Client: The target is a host attachment protein from Pedomonas: MKQPETWFVIADGQRARIVRRVRTPRPRVEDVFPYQWINSELLSHDFENEGLGRGGAANDAATFHSIQSGPDPRRLLKQEFAEELAEFINRGALANHFNRLVLVAAPKTLGDIRGKLSDQARECVIVELDKDLTHSSDDDLANRFEELLP

The starting minibinder is: EEEEEEEEEEIELALFFRRMLRRVFPEFESPADIFDDLLAMLRMFLPEDDPFYQMVRRLAREAEESDSDNEEVLALIFAALDDFVARRARRRR

The predicted pose of the binder on its target:
Amino acid sequence: MKQPETWFVIADGQRARIVRRVRTPRPRVEDVFPYQWINSELLSHDFENEGLGRGGAANDAATFHSIQSGPDPRRLLKQEFAEELAEFINRGALANHFNRLVLVAAPKTLGDIRGKLSDQARECVIVELDKDLTHSSDDDLANRFEELLP
Amino acid sequence: EEEEEEEEEEIELALFFRRMLRRVFPEFESPADIFDDLLAMLRMFLPEDDPFYQMVRRLAREAEESDSDNEEVLALIFAALDDFVARRARRRR
């Protein structure tokens, strides 16, 4: 039947939603993907690396000198999360579920998603908003999107 | 040539689905909800007669018959996905 016209991606490094606008007597949003995306690996990493056992390890300096200057593990986990989100978007574009795409994401996540979009999905991007709206209510999102795309 | 592209796409889909399950798992509360939601999600991207969709549908019936809890259901799903990928990878050798 008719495909959804616009997908709105709302993300940061820890969570994401994808919604569409619904044609009702008043504007509202509905989730396209029925579950919120959660970066569970990032959350687990942060929990394991809290300094809990470190209250007793007052001289953890020996561990510090073994830390090497390499890629930030938190940054890598955020990049992987954004790449997987982009893969979902790319598959949605390929299946023609949308022809317009609005990316609303925290700055680094926005760049990571954009860098992994397929050509087909990239051609659908009409707006990029450099904001973390992952905590916004559905009503606030609906109002913002009405102002953004009348 | 077409067979190789189709198998590669099947492997990539299975890996994508496996990664998605890790991202959404904390919101699952019931094994029955897991399979119904997974099947609905697959239908967004696959026709009903797709072999991968039918494989997941068979897994759902088997999980219902086994009286499994959430962790057991997810372990079965991950094992089946890993086996699906491994079978495709071996055939490409």

Consultant: All structures and binding effects here are computed predictions, not measurements.

Client: The first round edits the binder with Asp36Arg, in its second helix. The aspartate has no stable target contact.

Consultant: The edit is predicted to stabilize the complex and enters the parent sequence. Arginine makes no lasting contact either. Binder Asp37 gains target Pro34 while binder Val24 loses target Tyr35, leaving the reason unclear.

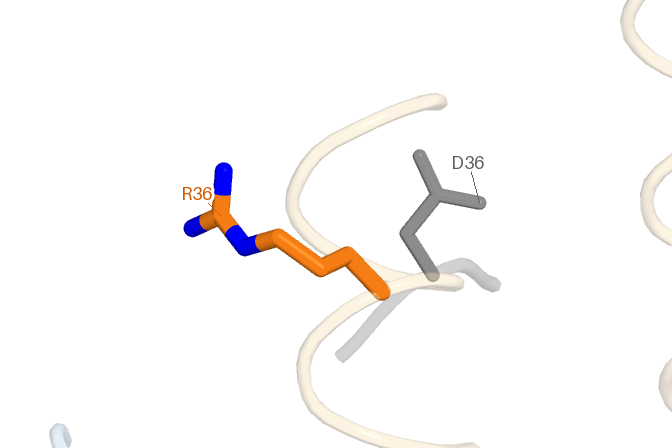
Asp36Arg, with no target residue near enough to draw; close-ups show old side chains gray, new ones orange and target residues blue. These views use one predicted model apiece and draw its polar contacts as dashes; the discussion ignores those that don't recur across predictions.

Client: Next come Asp37Ala and Leu38Met. Asp37 touches target Pro34 and hydrogen-bonds to target Tyr35; Leu38 has no steady partner.

Consultant: The pair scores above the parent sequence and is kept. Ala37 rests against target Tyr35, Met38 stays uninvolved, and binder Ala40 and Met44 gain target Pro34 and Phe33, respectively. Removing a charge may suit this largely nonpolar loop, though neither edit is isolated.

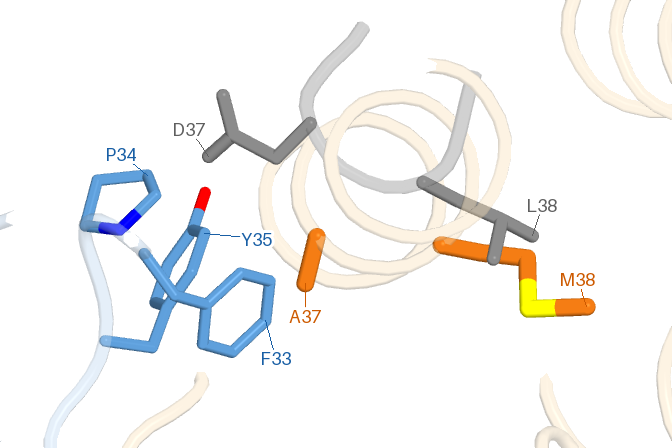
Asp37Ala and Leu38Met, with target Phe33, Pro34 and Tyr35.

Client: What about Phe16Tyr with Arg19Ala, in the first helix? Phe16 lies against target Glu87, Phe88 and Arg91, and Arg19 forms a salt bridge with that glutamate.

Consultant: Together they are computed to be strongly unfavorable, with no reliable binding arrangement. A crowded hydroxyl, the missing bridge or both could be responsible.

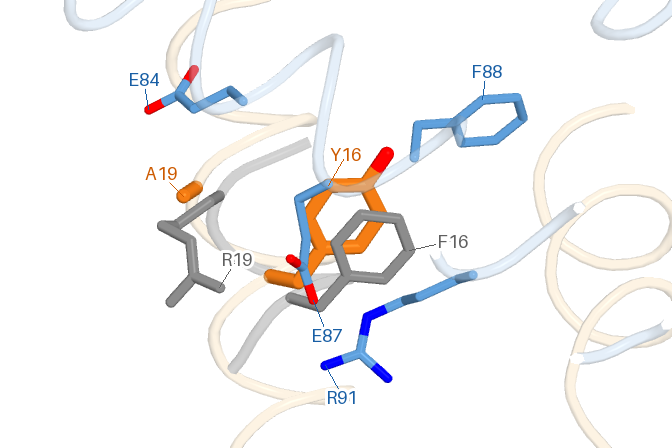
Phe16Tyr and Arg19Ala, with target Glu84, Glu87, Phe88 and Arg91.

Client: And Phe45His? This second-helix ring sits against target Phe88 and Arg91.

Consultant: It scores far below the parent sequence, and the binder cannot be placed with confidence. Histidine is smaller and more polar, probably a poor match for a site that favors a hydrophobic ring.

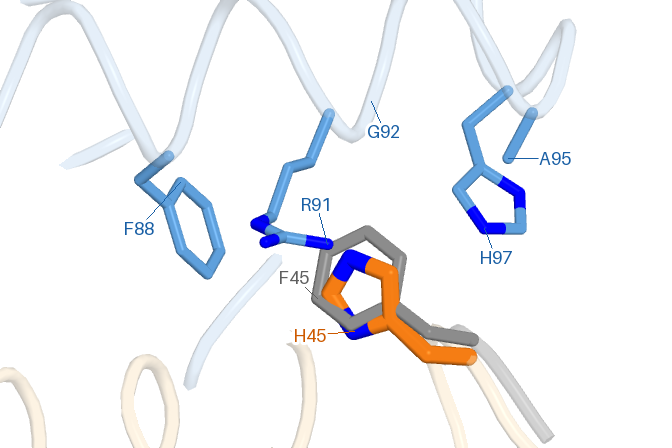
Phe45His, with target Phe88, Arg91 and His97.

Client: Arg19Thr changes only the residue bridging to target Glu87.

Consultant: That is inferior by the score. Threonine touches target Glu84 but cannot form the salt bridge, which suggests that a positive charge helps here.

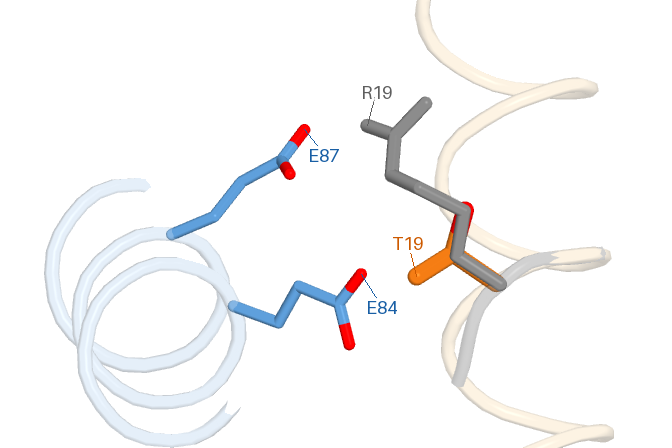
Arg19Thr, with target Glu84 and Glu87.

Client: Now Met20Phe and Arg23Leu. Met20 touches target Trp37 and Glu84. Arg23 lies on target Trp37 and Phe81, hydrogen-bonds to Asn39, pairs with Glu84 and shares a backbone hydrogen bond with Ile38.

Consultant: The combination is predicted to destabilize the complex. Phe20 meets target Phe33 and Trp37. Leu23 keeps the aromatic contacts and backbone bond but gives up the side chain's polar interactions. Either that loss or the rigid new ring might explain it.

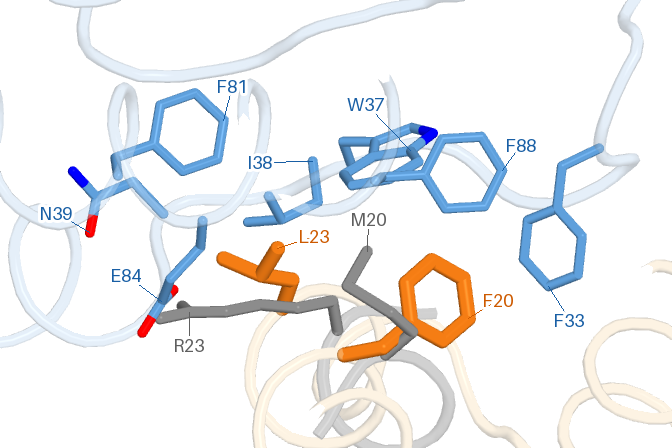
Arg23Leu and Met20Phe, with target Phe33, Trp37, Phe81 and Glu84.

Client: Suppose Arg23Leu comes with Glu8Leu and Val24Ala instead. Glu8 has no persistent partner, while Val24 touches target Phe33 and Tyr35.

Consultant: This scores far above the parent sequence, and all three carry forward. Leu23 covers target Trp37, Phe81 and Glu84, Ala24 retains target Phe33, and Leu8 stays uninvolved. Binder Met20 gains a backbone hydrogen bond to target Trp37, while binder Glu27 and Asp33 engage target Tyr35. Alanine may let the helix settle closer, although the credit cannot be divided. Met20Phe now looks the likelier problem in the previous round.

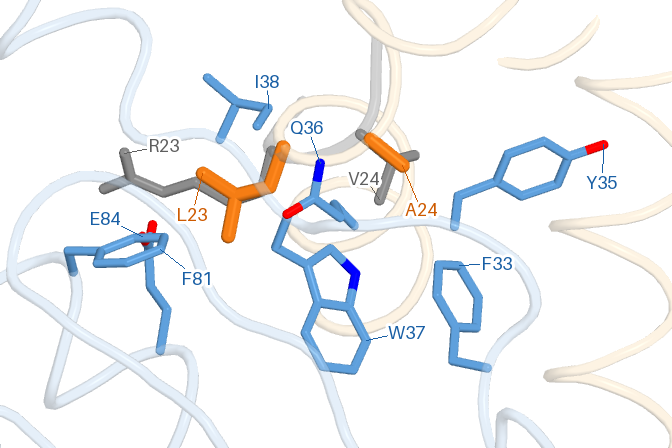
Arg23Leu and Val24Ala, with target Phe33, Tyr35, Trp37 and Phe81.

Client: How does Arg19Lys fare at the bridge to target Glu87?

Consultant: It scores about level, so Arg19 stays. Lysine preserves the bridge, suggesting that either long, positive side chain serves.

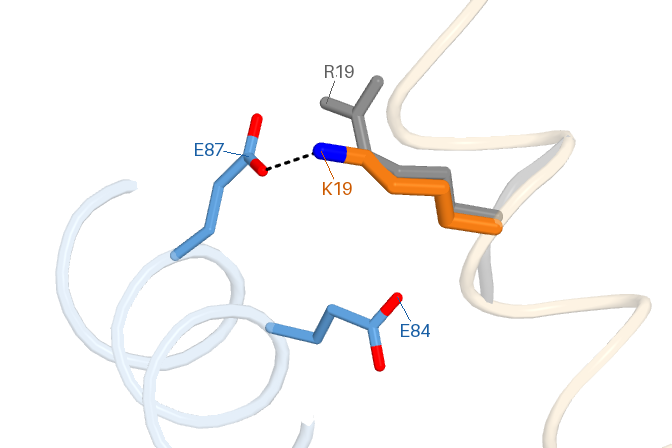
Arg19Lys, with target Glu84 and Glu87.

Client: Take Leu13Gly, Phe16Pro and Arg36Lys. Leu13 grazes target Arg91, Phe16 occupies its site by target Phe88, and Arg36 now touches target Pro34 and Tyr35.

Consultant: The set is far inferior by the score, and no dependable complex emerges. Glycine and proline both tend to disrupt helices, and a central ring disappears, so the conservative lysine is the least likely cause.

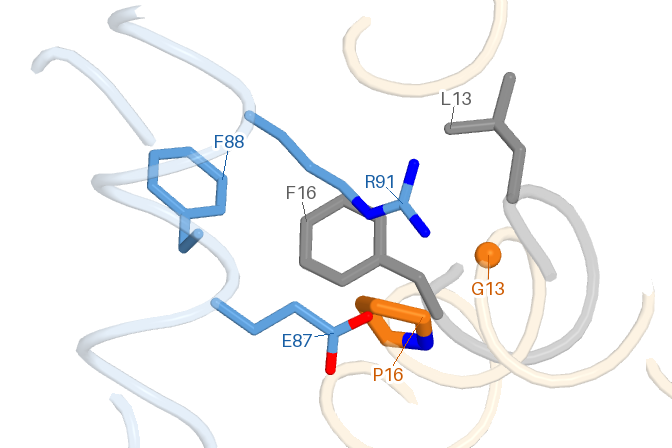
Phe16Pro and Leu13Gly, laid onto the earlier design's pose, with target Glu87, Phe88 and Arg91.

Client: What of Ala24Met, Pro26Lys and Phe28Trp? The old residues touch target Phe33, Ile38 and Tyr35, respectively.

Consultant: They are predicted to destabilize the complex greatly. Met24 and Trp28 keep their partners, but Lys26 has none. Binder Met20 loses its backbone bond, and binder Glu27 leaves target Tyr35 and Gln36. Added bulk may push the helix away from the loop.

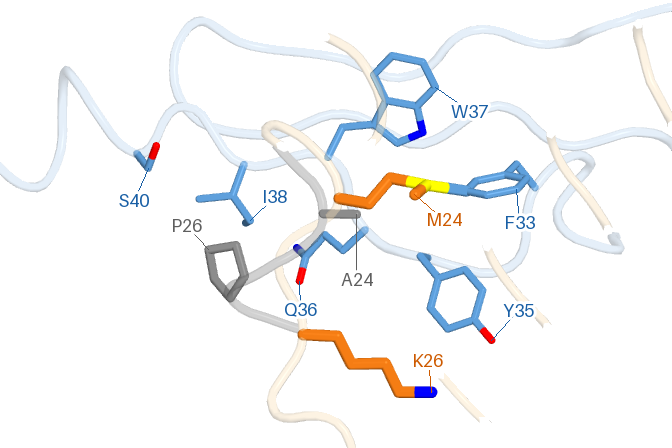
Ala24Met and Pro26Lys, with target Phe33, Tyr35 and Ile38.

Client: Then Ala37Tyr with Phe45Gln. Ala37 sits against target Phe33 and Tyr35, and Phe45 against target Phe88, Arg91 and Gly92.

Consultant: These are computed to be highly unfavorable. Tyr37 gains a hydrogen bond to target Trp37 but leaves target Phe33, and Gln45 retains only target Arg91. As with histidine, polarity at 45 seems costly, though the bulky tyrosine may contribute.

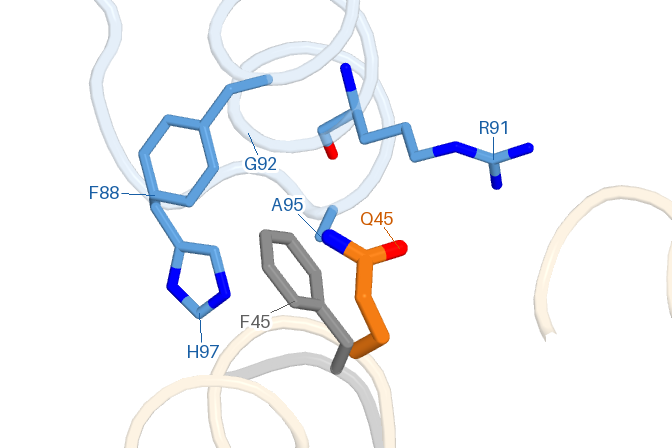
Phe45Gln, with target Phe88, Arg91 and Gly92.

Client: Consider Glu12His, Met20Phe and Glu27Ala. Glu12 brushes target Arg91, Met20 meets target Trp37 and Phe88, and Glu27 spans target Tyr35, Gln36 and Ile38.

Consultant: The variant scores well below the parent sequence, by a large margin. His12 remains marginal. Phe20 reaches target Phe33 but loses target Phe88 and the backbone bond to Trp37, while Ala27 keeps only target Ile38. A ring at 20 again looks awkward, but shortening residue 27 could also matter.

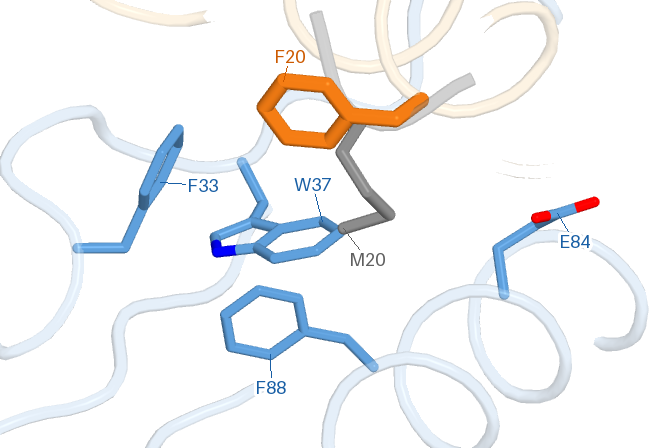
Met20Phe, with target Phe33, Trp37 and Phe88.

Client: And Ile11Val, Arg36Ile and Met41Leu? Ile11 lacks a steady partner, Arg36 lies on target Pro34 and Tyr35, and Met41 on target Phe33.

Consultant: The trio is superior by the score and joins the parent sequence. Each position keeps the same contacts, and binder Met20 regains target Glu84. Leucine might fit target Phe33 more snugly, but the contacts do not settle it.

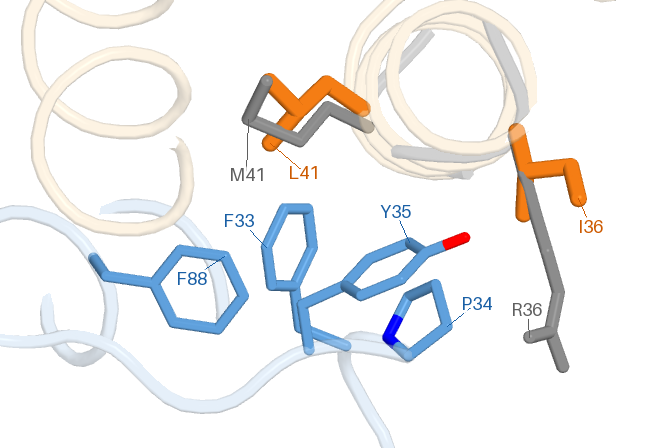
Arg36Ile and Met41Leu, with target Phe33, Pro34 and Tyr35.

Client: Next are Arg19Tyr, Leu23Arg and Glu27Gln. Arg19 bridges to target Glu87, Leu23 covers target Trp37, Phe81 and Glu84, and Glu27 lies along target Tyr35, Gln36 and Ile38.

Consultant: This is computed to be unfavorable. Tyr19 touches target Glu84 without the bridge. Arg23 restores its polar links to target Asn39 and Glu84, and Gln27 hydrogen-bonds to the target's Gln36 backbone but leaves Ile38. The new bonds apparently fail to offset the losses.

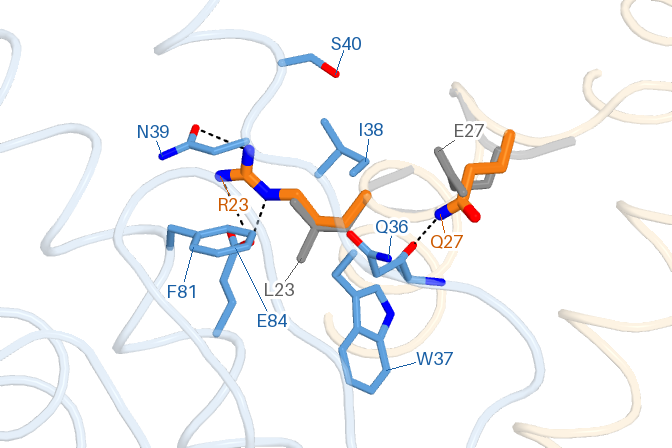
Leu23Arg and Glu27Gln, with target Gln36, Trp37, Asn39 and Glu84.

Client: What about Leu23Trp and Leu41Met? The leucines contact the target's Trp37 and Phe81 patch and its Phe33, respectively.

Consultant: They score far below the parent sequence. Both keep their partners, but binder Arg19 loses its bridge, binder Ile36 leaves target Pro34, and binder Phe45 leaves target Gly92. Tryptophan's bulk plausibly shifts the binder, although the return to methionine may also cost something.

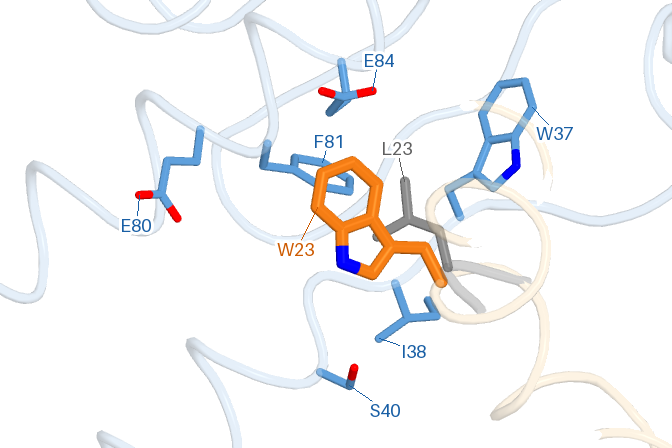
Leu23Trp, with target Trp37, Ile38, Phe81 and Glu84.

Client: Now Ile36Arg and Asp67Gly. Ile36 touches target Pro34 and Tyr35; Asp67, in a loop, has no regular target contact.

Consultant: The score is essentially unchanged, and neither is adopted. Arg36 keeps both partners and Gly67 gains none. Position 36 seems tolerant, so its isoleucine probably does not explain the earlier gain.

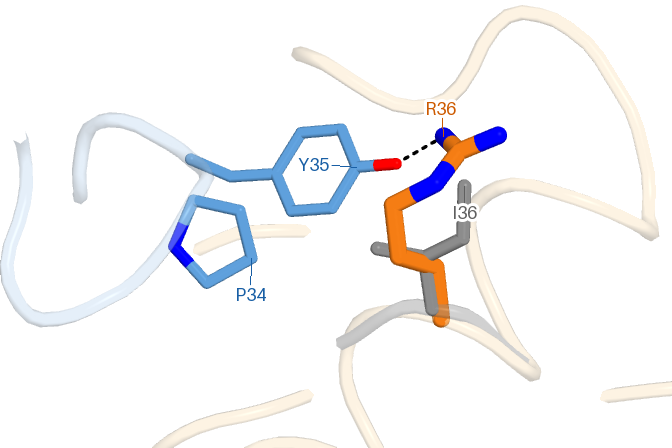
Ile36Arg, with target Pro34 and Tyr35.

Client: And Arg88Tyr, in the binder's fourth helix, where arginine makes no lasting target contact?

Consultant: It is inferior by the score. Tyrosine finds no partner either, so the contacts offer no explanation.

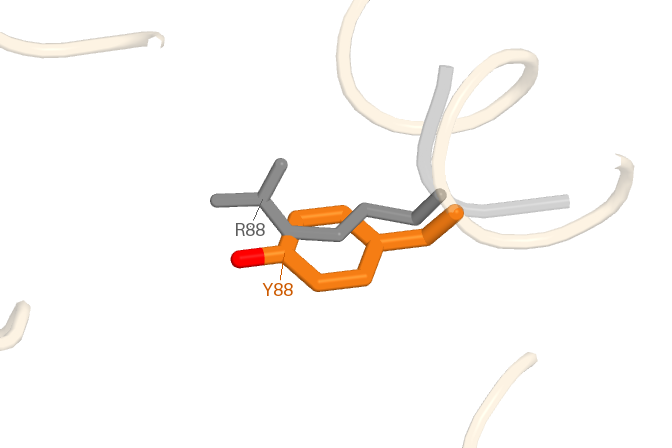
Arg88Tyr, with no target residue near enough to draw.

Client: Take Phe16Pro, Phe28Leu and Ala40Tyr. Phe16 sits by target Glu87, Phe88 and Arg91, Phe28 by target Tyr35, and Ala40 by target Phe33 and Pro34.

Consultant: They are predicted to destabilize the complex severely, leaving no trustworthy placement. Proline again probably disturbs the helix, and tyrosine may crowd the loop, but their effects cannot be separated.

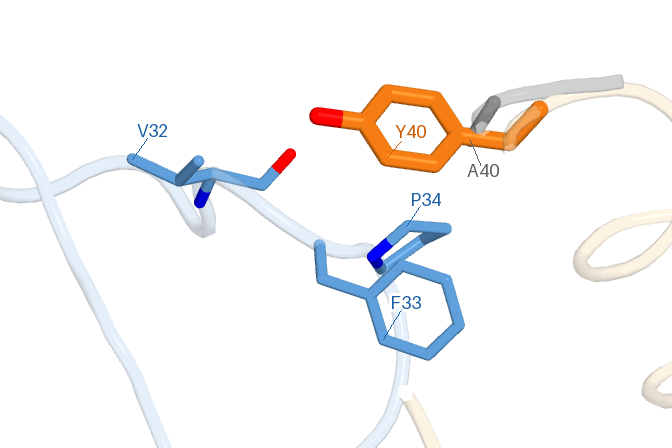
Ala40Tyr, laid onto the earlier design's pose, with target Val32, Phe33 and Pro34.

Client: Which design comes out best overall?

Consultant: The one carrying Glu8Leu, Ile11Val, Arg23Leu, Val24Ala, Asp36Ile, Asp37Ala, Leu38Met and Met41Leu. It scores far above the start, with a confidently predicted interface: EEEEEEELEEVELALFFRRMLRLAFPEFESPADIFIAMLALLRMFLPEDDPFYQMVRRLAREAEESDSDNEEVLALIFAALDDFVARRARRRR

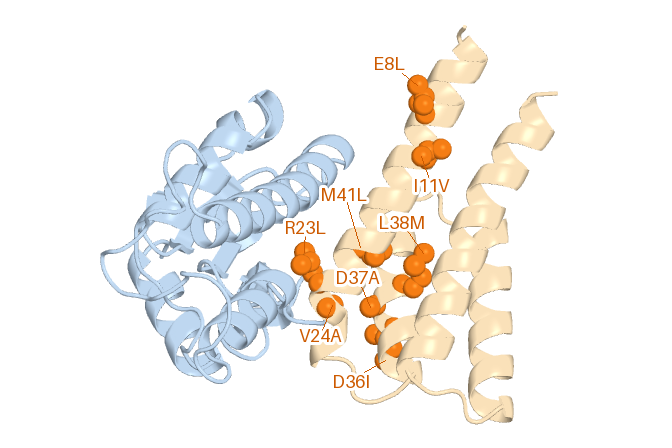
The final complex, with the target pale blue, the binder pale orange and side chains that differ from the start as orange spheres.

Client: What does this target want from a binder?

Consultant: The predictions favor phenylalanines at binder positions 16 and 45 against target Phe88 and Arg91, plus arginine or lysine at 19 for target Glu87. Around target Trp37 they favor medium-sized hydrophobic side chains, Met20 and Leu23. Along the target's Phe33 to Tyr35 loop, they favor small residues at binder positions 24, 37 and 40, supported by Leu41, with Glu27, Phe28 and Asp33 meeting target Tyr35.

They disfavor polar replacements at 45 and losing the charge at 19. Proline at 16, rings at 20, 23, 37 or 40, and bulk at 24 also look best avoided, though that evidence comes only from combined edits.